Designing a minibinder for a Dickeya helix-turn-helix protein

The target is a helix-turn-helix domain-containing protein from the bacterium Dickeya, and the sequence used here may represent just one of its domains.

Target sequence: MKFHDDIVMDLKKWIASNLSEKIVIDVISERSGYSKWYVQRLFRKVTGITLATYVRQQRLSKASCELINTNHTIAYIALQNGFADQQTFHRVFARYYKQAPSKWRKNQSAGRG

The site is mostly helical. On the target, a loop running from K22 to V24 leads into I25 and D26, and another stretch presents K36, W37, Q40, R41 and R44. Beyond T50 come the small nonpolar side chains of A52 and V55, next to the positive charges of R56 and R59. F83, A84, T88 and V92 complete the surface.

The starting design is a 63-residue minibinder: MSEEYAGFTLEEVAELKAIYQIVFNASYAYLKKNGADSETELDVSNALMEINDILDDMEEPAR

Modelled complex:
């Protein structure tokens, strides 16, 4: 049994449930009792991706689902997923998914028809 | 010229790692004190991880 795998799995679950946190790395360090340096190295060793990348991916994945499954404004979805404003969300989302959030919502809704 | 493959000595690498830890801690303290947004924190975290990788490579035995 790998003790480090269990710790990282718990961190992944916590991150997925707390995507609106403003300073995620700092909070994870405080909660786990590990230094920011150690927890980030541990996370990457176990998962293969950085803690920061995981947080960003989780936020964008959740936002992509909310765009399709809810009528919330794009600004609301951005704030609920830890982005400071809609402009930042739009830029990061478009870079990751290669589509604007509004187009993502429109394309996926149209495909349901 | 006395050294031809001189990288850093082990003592120099240790000093660089100590300096890195200071920069690491100061970076997060600065972000928290100045209310940086979450995307900035994540970008800084990734940048610091890249620097850490360089320092780890300096520590590895040659070949």
């Amino acid at each position: 049994m790998k003790f480090h795998d269990d710790i990282v799995m718990d961190l992944k679950k916590w991150i997925a449930s707390n995507l609106s946190e403003k300073i995620v790395i700092d909070v994870i360090s405080e909660r786990s009792g590990y230094s920011k340096w150690y927890v980030q190295r541990l996370f990457r060793k176990v998962t293969g991706i950085t803690l920061a990348t995981y947080v960003r991916q989780q936020r964008l994945s959740k936002a992509s689902c909310e765009l399709i499954n809810t009528n919330h404004t794009i600004a609301y979805i951005a704030l609920q997923n830890g982005f400071a404003d809609q402009q930042t969300f739009h830029r990061v989302f478009a870079r990751y998914y290669k589509q604007a959030p509004s187009k993502w919502r429109k394309n996926q809704s149209a495909g349901r028809g | 010229m006395s050294e031809e493959y001189a990288g850093f000595t082990l003592e120099e690498v240790a000093e660089l790692k100590a300096i890195y830890q200071i920069v690491f801690n100061a970076s997060y303290a600065y972000l928290k004190k100045n209310g940086a947004d979450s995307e900035t924190e994540l970008d800084v975290s990734n940048a610091l991880m890249e620097i850490n990788d360089i320092l780890d490579d300096m520590e590895e035995p040659a070949r």

Two of its helices meet the target. The first offers Q21, F24 and Y28 to the region around target I25, K36 and W37. The second makes most of the contacts, from binder S38 through D56, and pairs several acidic side chains with target arginines. All structures and binding outcomes described here come from computation rather than measurement. Each trial edits the running best, initially the starting design, and is compared with it.

The first trial, E41D in the binder's second helix, is predicted to stabilize the complex. The glutamate lies against target I23 and I25 and hydrogen bonds to the backbone of V24 and I25. The shorter aspartate keeps the bond to I25 and rests on V24. Its neighbors adjust: the backbone of binder A36 gains a hydrogen bond to target K22, binder S38 moves its backbone partner from target K22 to I23, and binder S45 meets target I25, while binder L42 loses touch with target R56. A shorter acid may let this end of the helix settle more comfortably against the target loop. E41D enters the running best.

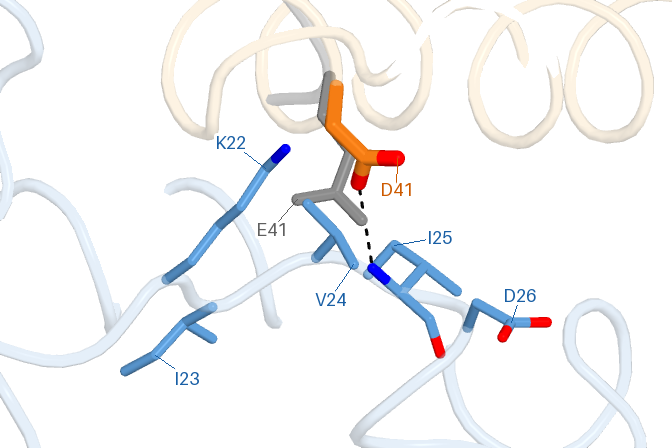
E41D beside target K22, I23, V24, I25 and D26, with the old side chain in gray, the new one in orange and target residues in blue. In every panel, a dashed line is a polar contact in that particular model; some don't hold up in repeat predictions, and the text doesn't count them.

Y20T, in the first helix, is strongly disfavored by the calculation. The tyrosine only grazes target W37, the threonine makes no consistent target contact, and binder N46 loses a hydrogen bond to target T53. These small changes do not explain so large a penalty. The ring may support the binder's own fold, and a beta-branched threonine is a poor helix former. Y20 stays.

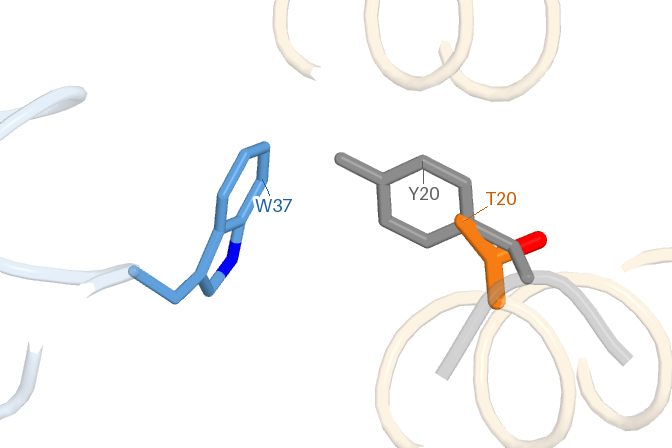
Y20T shown with target W37.

Farther along that helix, K32Y is expected to hurt. The lysine forms a salt bridge with target D26, whereas the tyrosine merely brushes it. A neutral ring cannot supply the complementary charge, which is the likely cost, and the lysine is retained.

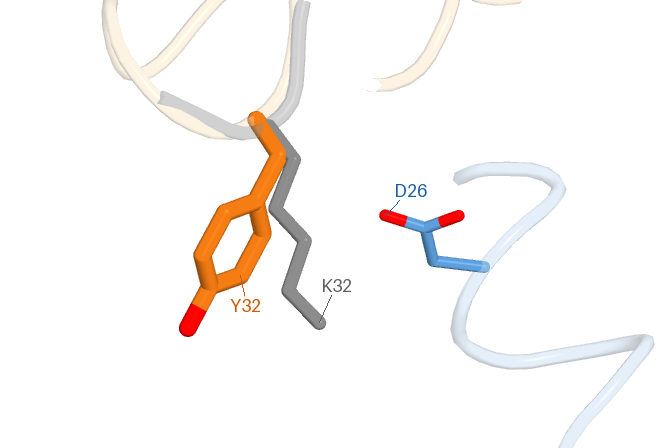
K32Y shown with target D26.

With F24D, also in the first helix, the binder is predicted to bind far more weakly. The phenylalanine nestles against target K36 and W37, where a broad nonpolar face suits the lysine's hydrocarbon stem and the tryptophan ring. The calculation cannot place the aspartate variant reliably, so its contacts are unknown. Presumably a small charged group cannot cover this patch and is costly to strip of water. The edit is dropped.

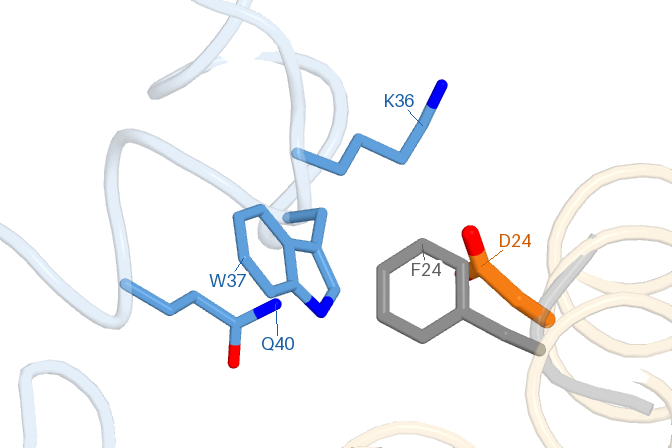
F24D with target K36, W37 and Q40, the variant laid onto the earlier design's pose.

Y28F, one helical turn away, is predicted to destabilize the complex. Both rings lie against target I25 and K36, but only tyrosine has the hydroxyl that hydrogen bonds to target Q40. The contact of binder S45 with target I25 and the bond from binder N46 to target T53 also disappear. The hydroxyl therefore seems to contribute both its own bond and some help in seating the neighboring helix. The running best keeps Y28.

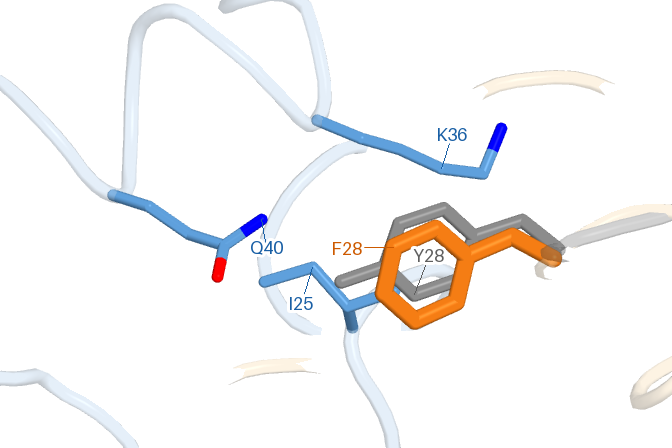
Y28F among target I25, K36 and Q40.

D53Q, late in the second helix, leaves predicted binding about the same. The aspartate's salt bridge with target R44 becomes a hydrogen bond from glutamine, and binder M49 picks up a contact with target T50. A neutral polar partner appears sufficient for this arginine, though the added contact could be offsetting a loss. With no clear gain, D53 remains.

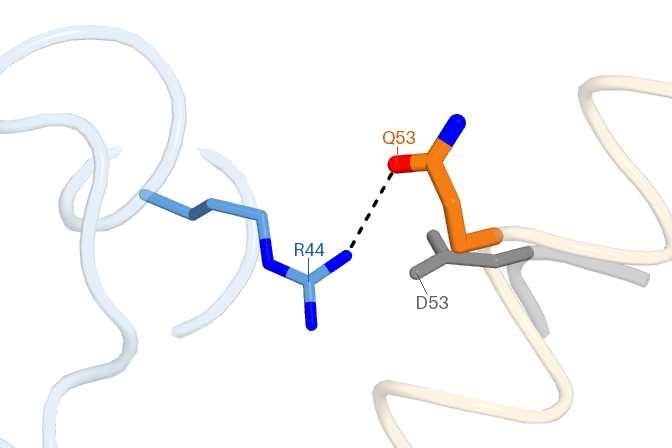
D53Q shown with target R44.

The calculation strongly disfavors E39R, near the start of the second helix. The glutamate makes a salt bridge with target R56 while fitting against F83, T88 and V92. No dependable binding arrangement emerges for the arginine variant. Reversing the charge removes the pairing and would put a bulky positive group beside target R56, a plausible source of the penalty. It is not carried forward.

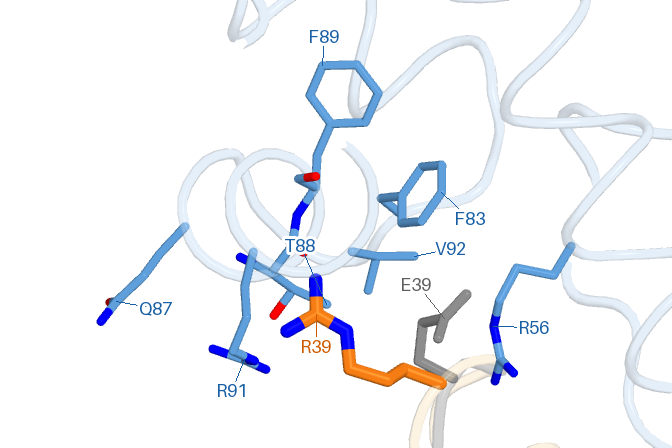
E39R with target R56, F83, Q87, T88, F89, R91 and V92, the variant laid onto the earlier design's pose.

The next trial combines G35Q, E39M and M49S, and is expected to hurt greatly. In the running best, G35 in the binder's connecting loop bonds through its backbone to target K22, E39 pairs with target R56, and M49 lies across target Q40, R41 and R44. The variant's position on the target is uncertain. Glutamine could strain a turn that suits glycine, methionine lacks the charge, and serine offers much less surface, but this trial cannot separate those effects. None of these edits is kept.

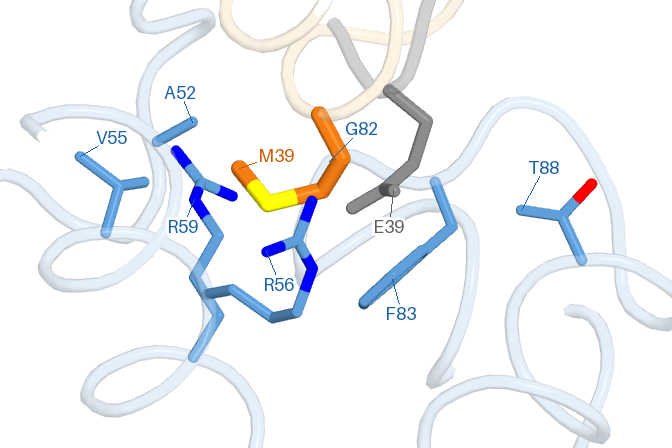
E39M with target A52, V55, R56, R59, G82, F83 and T88.

S45A, in the middle of the second helix, is predicted to destabilize the complex severely. The serine touches target I25, and the alanine variant has no reliable placement. That contact alone does not explain the result, since alanine normally suits both a helix and a nonpolar neighbor. The hydroxyl may have a role that the modelled contacts do not reveal. S45 stays.

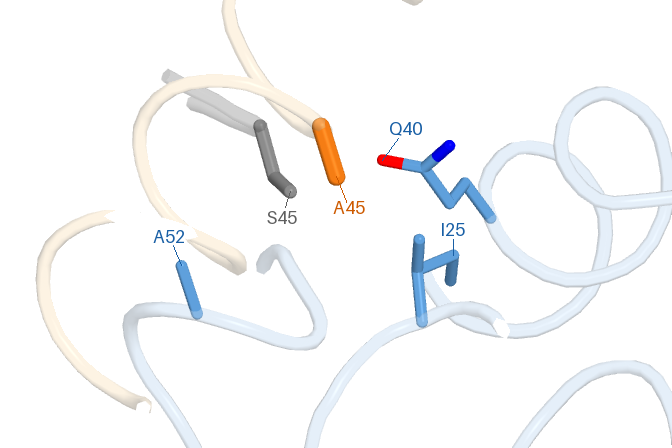
S45A among target I25, Q40 and A52.

Made together, Y28H, E39Q and S45W give a binder predicted to bind much more weakly. They alter the ring that meets target I25, K36 and Q40, the acid paired with target R56, and the small residue beside target I25. The calculation does not settle on a bound arrangement. Histidine has less reach than tyrosine, glutamine is uncharged, and tryptophan may crowd the interface, yet no single edit can be blamed from this trial. The running best is unchanged.

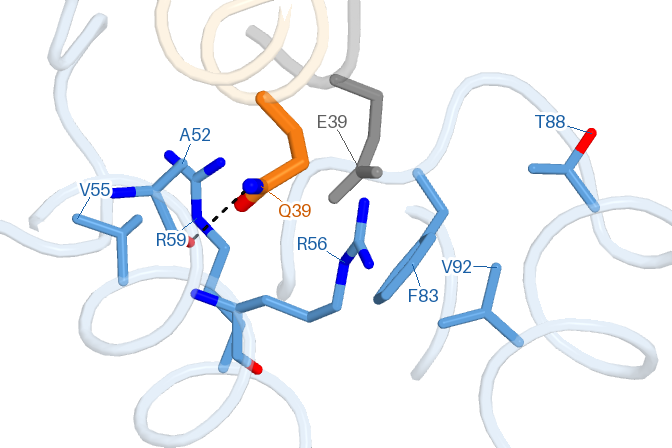
E39Q with target A52, V55, R56, R59, F83, T88 and V92.

D43E, in the second helix, is expected neither to help nor to hurt appreciably. The aspartate forms a salt bridge with target R56, while the longer glutamate only skims R56 and R95, and binder E39 loses its contact with target F83. The precise geometry of this bridge seems to matter little, perhaps because the negative charge is preserved and E39 still pairs with the same arginine. D43 is retained.

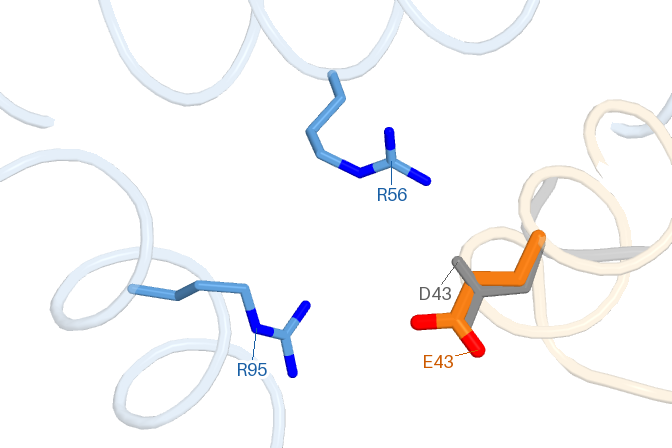
D43E shown with target R56 and R95.

Back in the first helix, F24H is disfavored by a wide margin in the calculation. The phenylalanine's contacts with target K36 and W37 give way to a complex that cannot be modelled with confidence. Histidine is aromatic, but smaller and more polar. Taken with F24D, this suggests that the patch needs a substantial hydrophobic surface, which a ring alone does not guarantee. F24 stays.

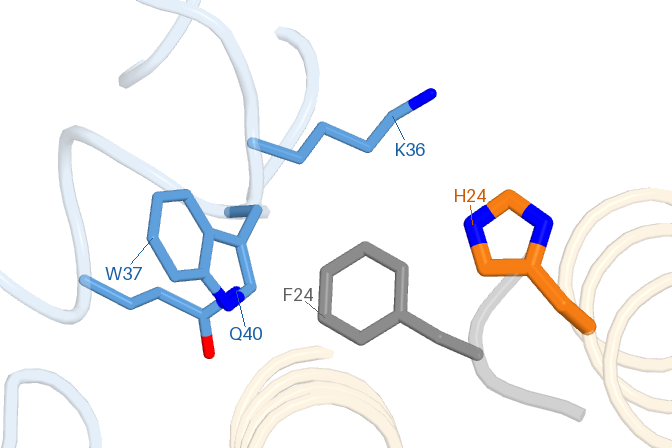
F24H among target K36, W37 and Q40.

S38N, at the start of the second helix, is predicted to weaken binding. The serine hydrogen bonds to the backbone of target I23 and to R59. Asparagine keeps the I23 bond, adds one to the backbone of target G82 and leans on K22 and R59, while binder L42 regains contact with target R56. The hydrogen bond to R59 is lost, however. That bond, or the serine's compact fit, may be worth more than the added contacts, and the serine is kept.

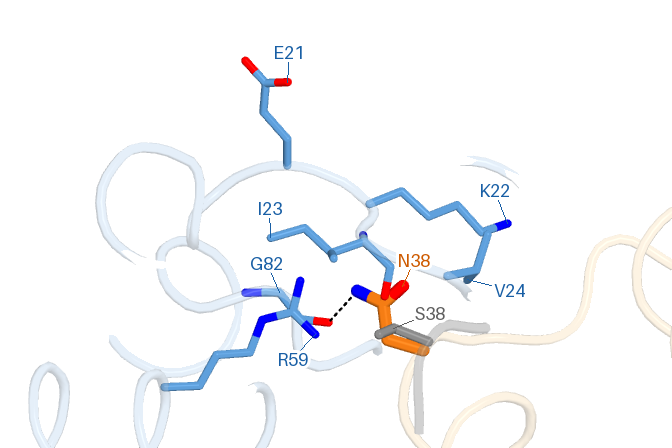
S38N with target E21, K22, I23, V24, R59 and G82.

On its own, E39Q is expected to hurt badly. Glutamine is nearly the same size and shape as the glutamate that pairs with target R56 and fits against F83, T88 and V92, yet the variant cannot be positioned reliably. This points to the negative charge as the essential feature, consistent with every other replacement tried here. It also shows that E39Q is enough for a large predicted loss without Y28H or S45W. E39 remains.

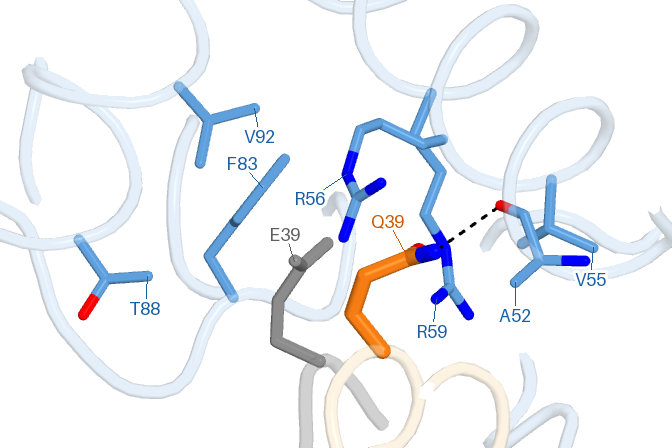
E39Q with target A52, V55, R56, R59, F83, T88 and V92.

With L42F in the second helix, the binder is predicted to bind more tightly. The leucine contacts target A52 and V55. Phenylalanine keeps both and extends to target I23 and R56, although binder S45 loses contact with target I25. The larger ring probably fills this mostly nonpolar hollow more completely, and its flat face is a suitable neighbor for an arginine. L42F joins E41D in the running best.

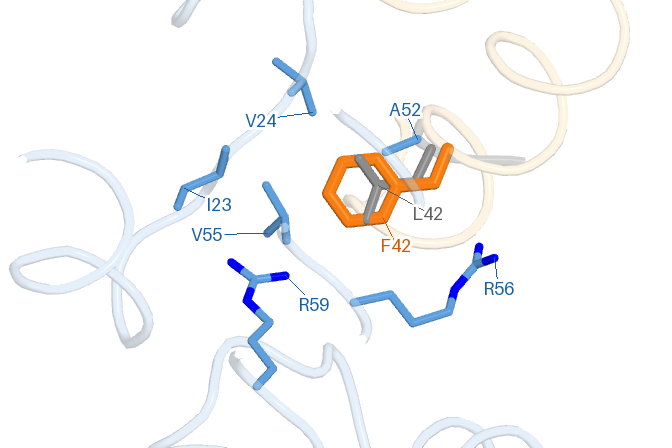
L42F among target I23, V24, A52, V55, R56 and R59.

The combination of Q21F, N46D and M49L is favored by the calculation. In the first helix, Q21 has no consistent target contact in the running best, whereas phenylalanine rests against target W37. In the second, N46 hydrogen bonds to target T50 and T53, while aspartate keeps only the T50 bond and also sits closely against that residue. Leucine at 49 retains the methionine's contact with target Q40 and trades R41 and R44 for T50. Binder S45 also returns to target I25. Added aromatic contact, another acid facing a basic surface and a less flexible nonpolar side chain could each contribute, but none is tested alone. All three are carried forward.

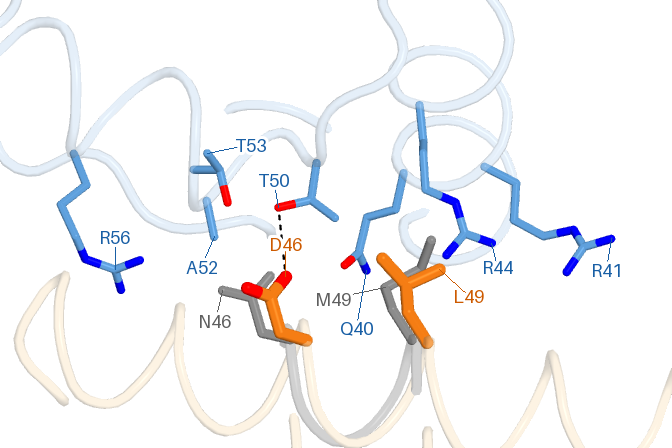
M49L and N46D with target Q40, R41, R44, T50, A52, T53 and R56.

The best design overall carries Q21F, E41D, L42F, N46D and M49L. It is predicted to bind far more tightly than the starting design, and its interface is modelled with confidence.

Final sequence: MSEEYAGFTLEEVAELKAIYFIVFNASYAYLKKNGADSETDFDVSDALLEINDILDDMEEPAR

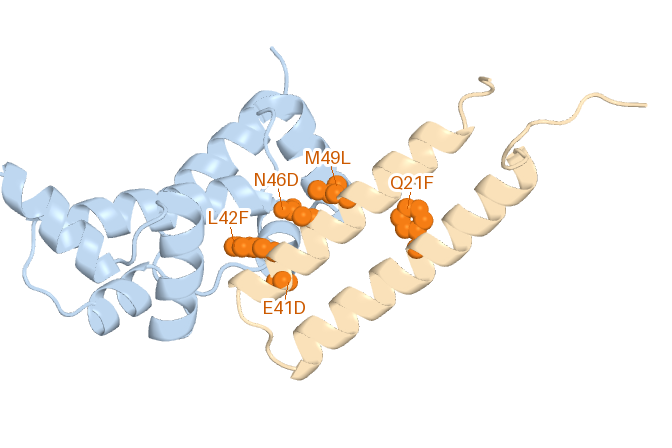
The whole final complex, with the target in pale blue, the binder in pale orange and side chains that differ from the start as orange spheres.

For this target, the predictions favor a binder that combines hydrophobic rings with well-placed charges. On the binder's first helix, they favor phenylalanine at 24 against target K36 and W37, tyrosine at 28 with its hydroxyl reaching target Q40, and lysine at 32 opposite target D26. On the second, they favor glutamate at 39 for target R56, a short acid at 41 against the backbone of target I25, and phenylalanine at 42 in the hollow formed by target I23, A52, V55 and R56. Serine is preferred at binder positions 38 and 45, and tyrosine at 20, although the contacts do not account for the last two. Binder F21, D46 and L49 are supported only as a set.

The calculations leave some freedom at binder 43, where either acid serves, and at 53, where glutamine does about as well as aspartate. They argue most strongly against neutralizing or reversing the charge at binder 39, putting a smaller polar residue at 24, and assuming that a lightly contacting residue such as Y20 or S45 is free to change.